Side-chain mutations in a minibinder against a DUF1491 domain-containing protein

The target is a DUF1491 domain-containing protein from Alphaproteobacteria, possibly a single domain of it. The site covers several beta strands and the neighbouring loops and helices, and mixes nonpolar side chains with acidic and basic ones.

Target sequence: MRLRSDIFVSALIRRAEVQGAVAMLRRRGAAEAGAIFVKLDRLDGRAAVYGPAPQTEEPPEGVDRLFARVHAGDWLDPAEAEQRLKREIMFDPDLWIVEIEDPDGRVFVELAA

Starting minibinder, 93 residues: GAEALRRAIEAILDAGPPFEMFAEVYDLLRGFAPLRPDLAPALGERLLERHDTSDDDDAGRPRVYTPEDKESLKRPVRKLVARARRLDRARRR

The two are predicted to dock like this:
Amino acid sequence: MRLRSDIFVSALIRRAEVQGAVAMLRRRGAAEAGAIFVKLDRLDGRAAVYGPAPQTEEPPEGVDRLFARVHAGDWLDPAEAEQRLKREIMFDPDLWIVEIEDPDGRVFVELAA
Amino acid sequence: GAEALRRAIEAILDAGPPFEMFAEVYDLLRGFAPLRPDLAPALGERLLERHDTSDDDDAGRPRVYTPEDKESLKRPVRKLVARARRLDRARRR
């Protein structure tokens, strides 16, 4: 059974903070099932945006959901990341955005292969 | 530059930003604080005050922001203010 989005987001923020990153809720989405996006900022001009992974297989045991980078390159500059998120909001105004600041580039969600 | 960031932050704070602009102001402050660590704390404290006065979402999107949602945004601002104060003291040595 899949966690509610509000619970997943709360746990994500706490997990990131426990491991020494800064995390914040940038946008509250639909509590039960809003899609979750994560903006990662390395604090050096490199950012990335992660969203729900394409549904190709079930997540591994112990993993609630998978994420994938929504852009082709490894990194976006911050303005590109913001523009991508604005477009995602236009398609789905119920989405959540969590921002994580971590110079080491950790995103604290499970990524699709 | 620093002055452009300061003006942008002040303009948003003066206008009384909705909750959803809180993170955008934080992003500007994060860029501003290393440039003017003597000034960034006062702006951060203003942001903390304005967050407490707004429960509305942006236009066209009904949202219910809980005290926990608000706290999750306040913690990074407090950390940023503390870091700016430390940087300001170090530069005065």

All structures and binding effects described here are predicted by computation rather than measured in the laboratory.

The first mutant, L73->M in binder helix 4, comes out ahead of the starting design in the prediction and becomes the running best. M73 rests against target L25, a nonpolar contact that may suit the flexible methionine. The starting design has no reliably modelled binding mode, so the contacts of leucine cannot be compared.

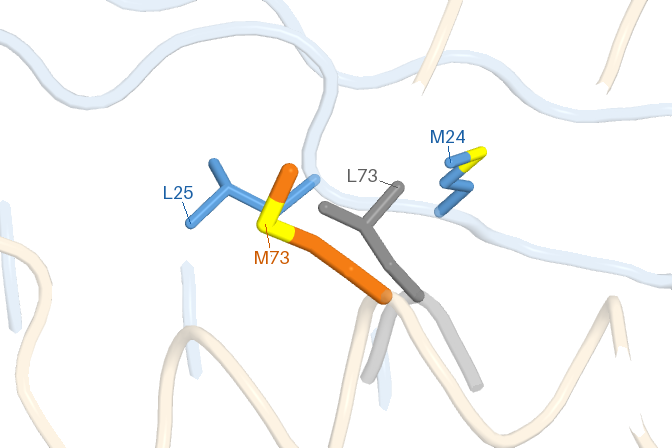
Binder L73->M near target M24 and L25, with the old side chain in gray, the new one in orange and target residues in blue. In every panel, a dashed line is a polar contact in that particular model; some don't hold up in repeat predictions, and the text doesn't count them.

R75->A, also in helix 4, is predicted to be strongly deleterious. Binder R75 lies against target E17 and forms a salt bridge with it, despite the nearby positive charge of target R14. With alanine the binder can no longer be placed with confidence, which suggests that the bridge outweighs the repulsion.

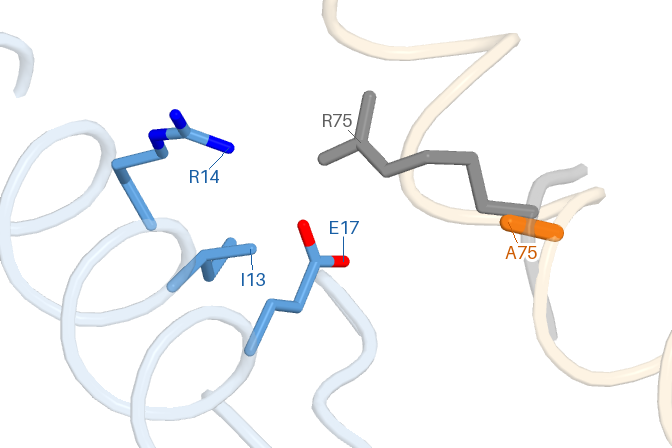
Binder R75->A with target I13, R14 and E17.

With R63->H, in the binder loop before helix 4, predicted binding is improved, and the mutation is carried forward. The arginine hydrogen-bonds to the backbone of target R28 but sits near the like charge of target R27. Histidine instead fits against target R28, G29, A30 and D94 and hydrogen-bonds to D94. A compact, mostly neutral ring probably suits this basic stretch better. Elsewhere, binder Y65 gains contact with target R27, while binder S72 loses contact with target I13.

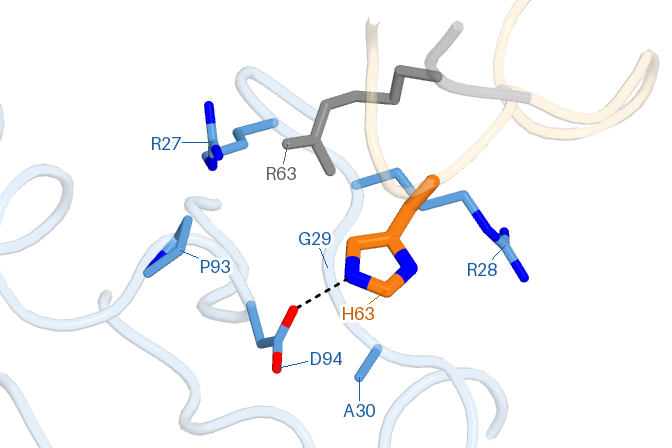
Binder R63->H with target R27 to A30, P93 and D94.

The triple mutant D27->Y/Y65->Q/P76->Y falls far behind in the prediction. In the running best, binder D27 in helix 2 pairs with target R26, loop residue Y65 lies against target L25, R27 and R28, and P76 in helix 4 meets target V22 and M24. The mutant alters all these positions and has no dependable pose, so the loss cannot be assigned to one mutation.

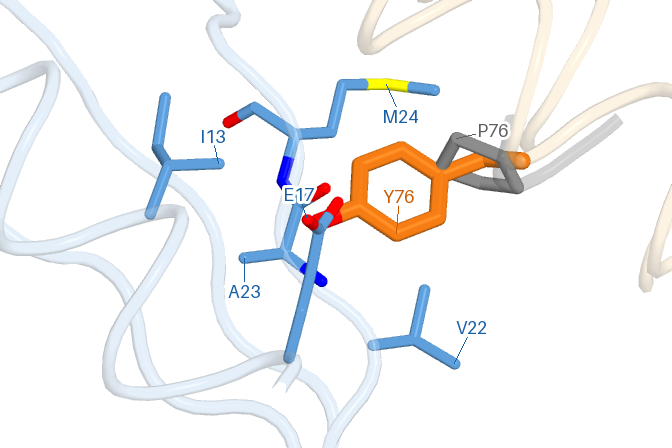
Binder P76->Y overlaid on the earlier design's pose, with target I13, E17 and V22 to M24.

D69->K in helix 4 is predicted to destabilize the complex severely. Binder D69 touches target L25 and forms a salt bridge with target R28. Lysine would turn that attraction into repulsion, a likely reason why no well-defined complex emerges.

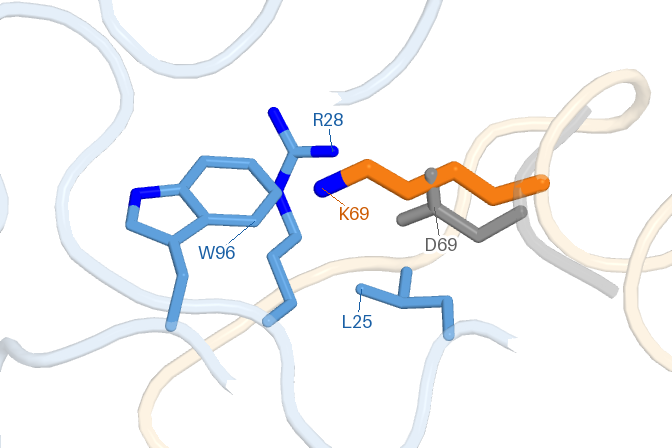
Binder D69->K overlaid on the earlier design's pose, with target L25, R28 and W96.

Predicted binding is greatly reduced by P76->F. The small ring of binder P76 sits on target V22 and M24, whereas phenylalanine leaves the binder's placement uncertain. Both residues are nonpolar, so the difference may lie in size or in proline's effect on the helix backbone.

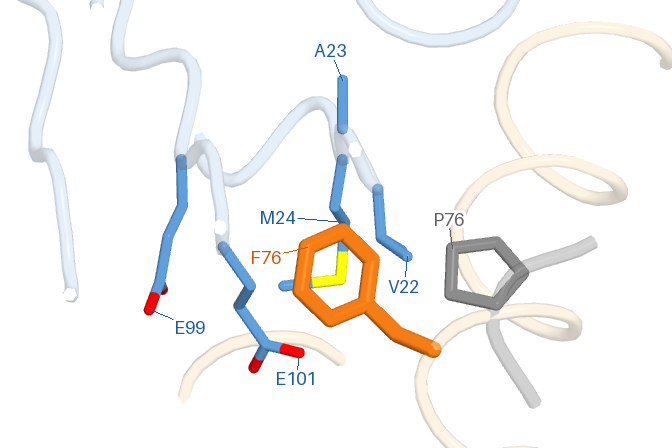
Binder P76->F with target V22 to M24, E99 and E101.

A23->E in helix 2 comes out behind in the prediction and is not kept. Both alanine and glutamate lie against target R26, but the new carboxylate makes no salt bridge with it. The contacts do not explain the decline.

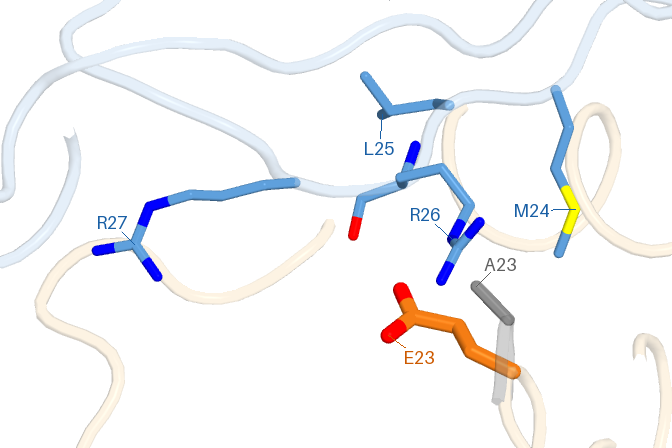
Binder A23->E with target M24 to R27.

On its own, P76->Y is predicted to be highly deleterious. Tyrosine keeps proline's contacts with target V22 and M24, reaches target A23 and hydrogen-bonds to target E101. These added contacts do not account for the result. As with phenylalanine, a large ring or the loss of proline may disturb the way helix 4 sits.

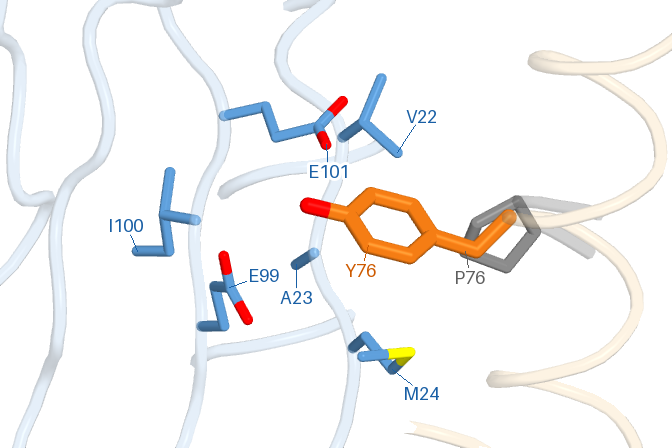
Binder P76->Y with target V22 to M24 and E99 to E101.

The loop mutation Y65->D sharply reduces predicted binding. The binder's tyrosine spreads over target L25, R27 and R28, while the aspartate mutant cannot be docked reliably. A negative charge might seem suited to the arginines, but the broad aromatic surface appears to matter more.

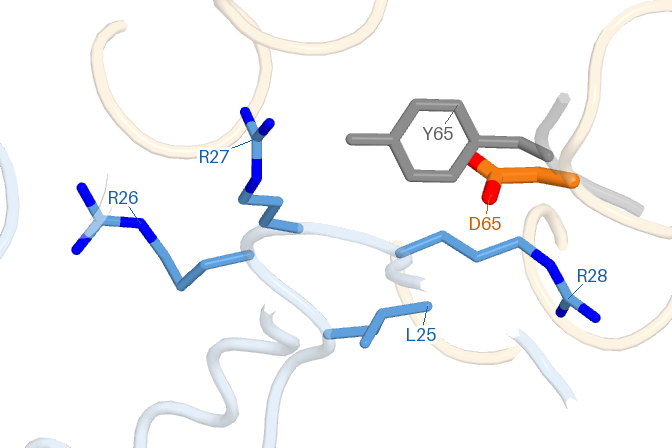
Binder Y65->D overlaid on the earlier design's pose, with target L25 to R28.

R75->Y ends up far behind the running best in the prediction. Tyrosine cannot reproduce the salt bridge from binder R75 to target E17, and no trustworthy pose results. Since both a small and a large neutral residue fare badly here, the positive charge is probably what counts.

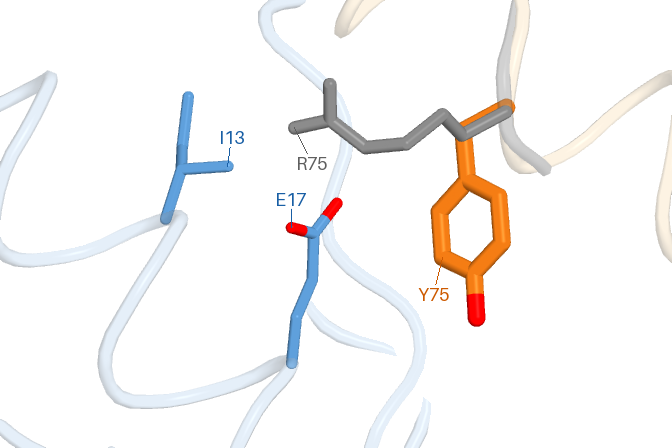
Binder R75->Y overlaid on the earlier design's pose, with target I13 and E17.

H63->Q/P76->A is predicted to destabilize the complex markedly. It removes both the histidine that hydrogen-bonds to target D94 and the proline that covers target V22 and M24, leaving the binding mode unresolved. Either loss could be responsible, as neither mutation is tested alone.

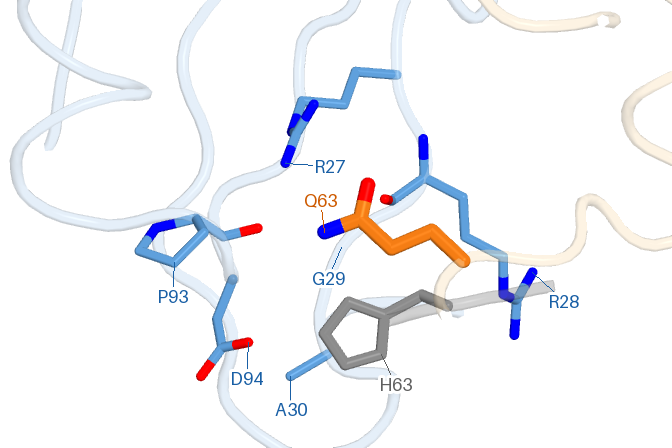
Binder H63->Q overlaid on the earlier design's pose, with target R27 to A30, P93 and D94.

For A23->T/Y26->V/R61->W, predicted binding is much reduced. Before mutation, binder A23 touches target R26, and binder R61 lies near the like charge of target R27. Binder Y26, in helix 2, rests on target M24 and hydrogen-bonds to target E101. The mutant yields no reliable complex. Losing the tyrosine's reach and hydroxyl is a plausible cause, although the other mutations may contribute.

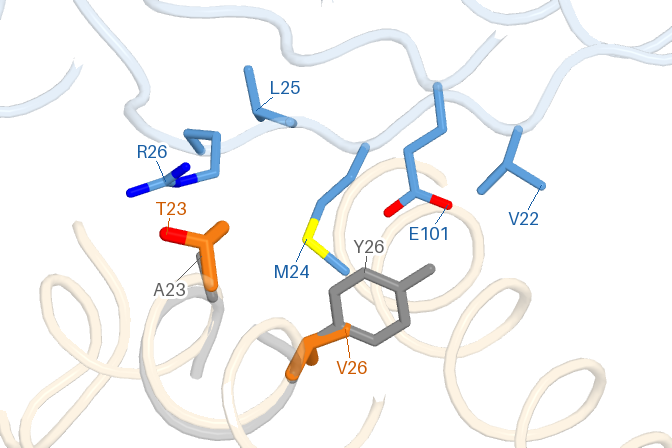
Binder Y26->V and A23->T overlaid on the earlier design's pose, with target V22, M24 to R26 and E101.

D27->R/F32->L in helix 2 is predicted to be beneficial and becomes the running best. Binder D27 forms a salt bridge with target R26 but lies close to the acidic target residues E82 and E99. Arginine reverses this arrangement, pairing with target E99 while approaching the positive target R26 and K39. Neither residue at binder position 32 holds a lasting contact with the target. The charge reversal is therefore the likelier source of the gain, though it is not isolated.

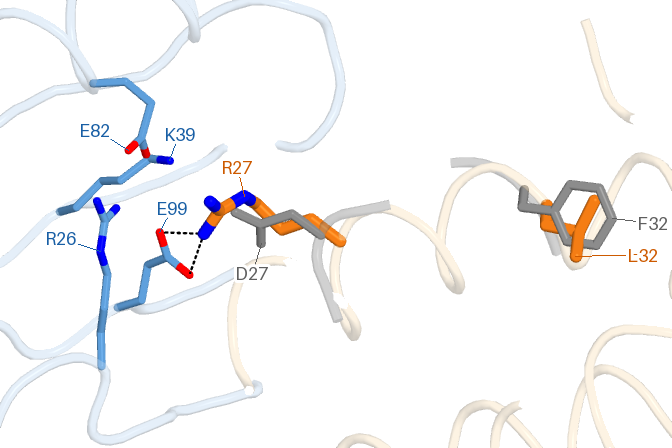
Binder D27->R/F32->L with target R26, K39, E82 and E99.

R27->P reduces predicted binding, so the arginine stays. Proline gives up the bridge to target E99 and makes no persistent contact of its own. The salt bridges from binder E20 to target R27 and from binder R30 to target D41 also disappear, as does the hydrogen bond from binder R61 to the backbone of target R28. These wider losses suggest that proline distorts helix 2.

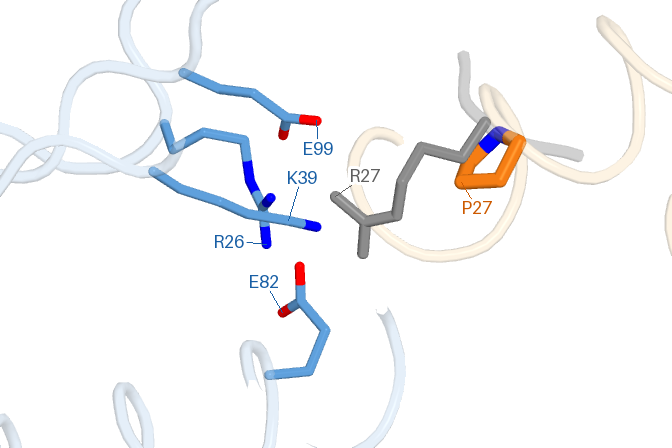
Binder R27->P with target R26, K39, E82 and E99.

The prediction puts R27->Q/V64->Y/D69->Y far behind. The mutant removes the charges that pair binder R27 with target E99 and binder D69 with target R28, and it enlarges binder V64, which only grazes target R28. Its position on the target is uncertain. The lost salt bridges offer a reasonable explanation, but the individual effects cannot be separated.

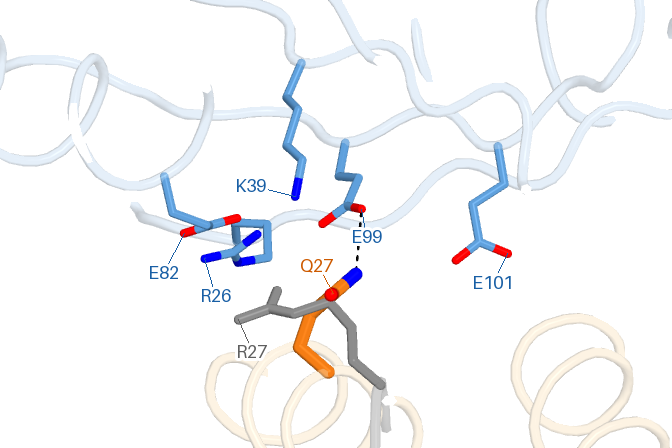
Binder R27->Q with target R26, K39, E82, E99 and E101.

H51->I/Y65->R/S72->R is predicted to stabilize the complex, and all three mutations pass into the running best. In helix 4, binder S72 only brushes target E17 and A23, whereas the longer arginine lies against target S10 and I13 and hydrogen-bonds to S10. Binder position 51, in helix 3, has no sustained target contact before or after. At binder position 65, arginine gives up tyrosine's packing against target R27 and R28 and its hydrogen bond to the backbone of target R26, retaining only a marginal contact with R28. Binder V64 gains a backbone hydrogen bond to target R28, binder R61 loses its bond to that residue, and binder M73 leaves target L25. The new reach of R72 may drive the gain, but it is not tested alone.

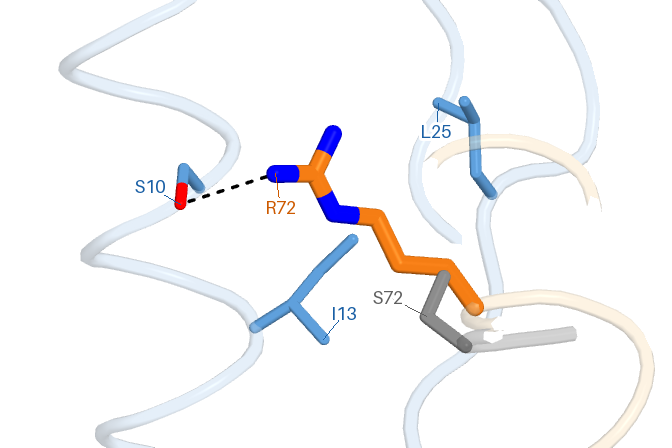
Binder S72->R with target S10, I13 and L25.

The reversion R65->Y improves predicted binding and is retained. Where arginine scarcely meets target R28, tyrosine lies against target R27 and R28 and hydrogen-bonds to the R28 backbone. Binder R61 also regains its bond to that backbone. A neutral aromatic ring probably suits these arginines better than another positive charge does, and the preceding mutant appears to have advanced in spite of Y65->R.

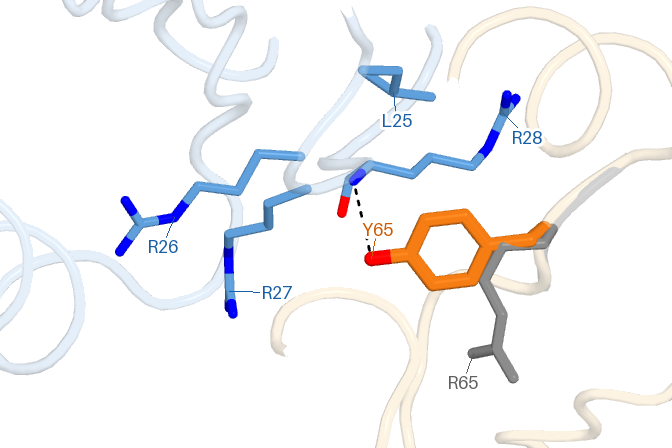
Binder R65->Y with target L25 to R28.

This last mutant is the best overall and comes out far ahead of the starting design in the prediction, with a confidently modelled interface. It differs from the start by D27->R/F32->L/H51->I/R63->H/S72->R/L73->M.

Final sequence: GAEALRRAIEAILDAGPPFEMFAEVYRLLRGLAPLRPDLAPALGERLLERIDTSDDDDAGRPHVYTPEDKERMKRPVRKLVARARRLDRARRR

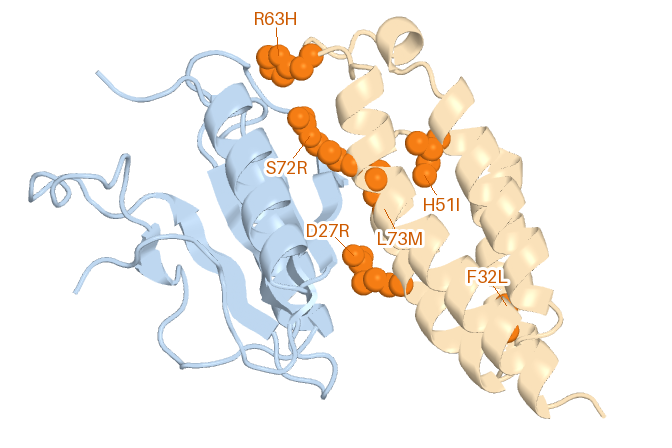
The final complex, with the target in pale blue, the binder in pale orange and side chains that differ from the start as orange spheres.

The predictions favor a binder that engages this target through helix 2, helix 4 and the loop before helix 4. On helix 2, the best design places arginines against the target's acidic residues, with R27 pairing with target E82 and E99, and R30 with target D41 and E101. Binder E20 pairs with target R27, a small A23 sits against target R26, and Y26 covers target M24 while hydrogen-bonding to target E101. Support for binder E20 and R30 comes from modelled contacts, as neither is mutated. In the loop, the predictions favor rings that can both pack and hydrogen-bond, namely H63 by target D94 and Y65 by target R27 and R28.

On helix 4, they favor nonpolar M73 and compact P76 over target M24, flanked by an acidic D69 for target R28 and a basic R75 for target E17, with the long R72 reaching target S10 and I13. They disfavor reversing the charge at binder position 69, removing it at 75, and placing aromatic rings at 76, charged residues at 65, glutamate at 23 or proline at 27.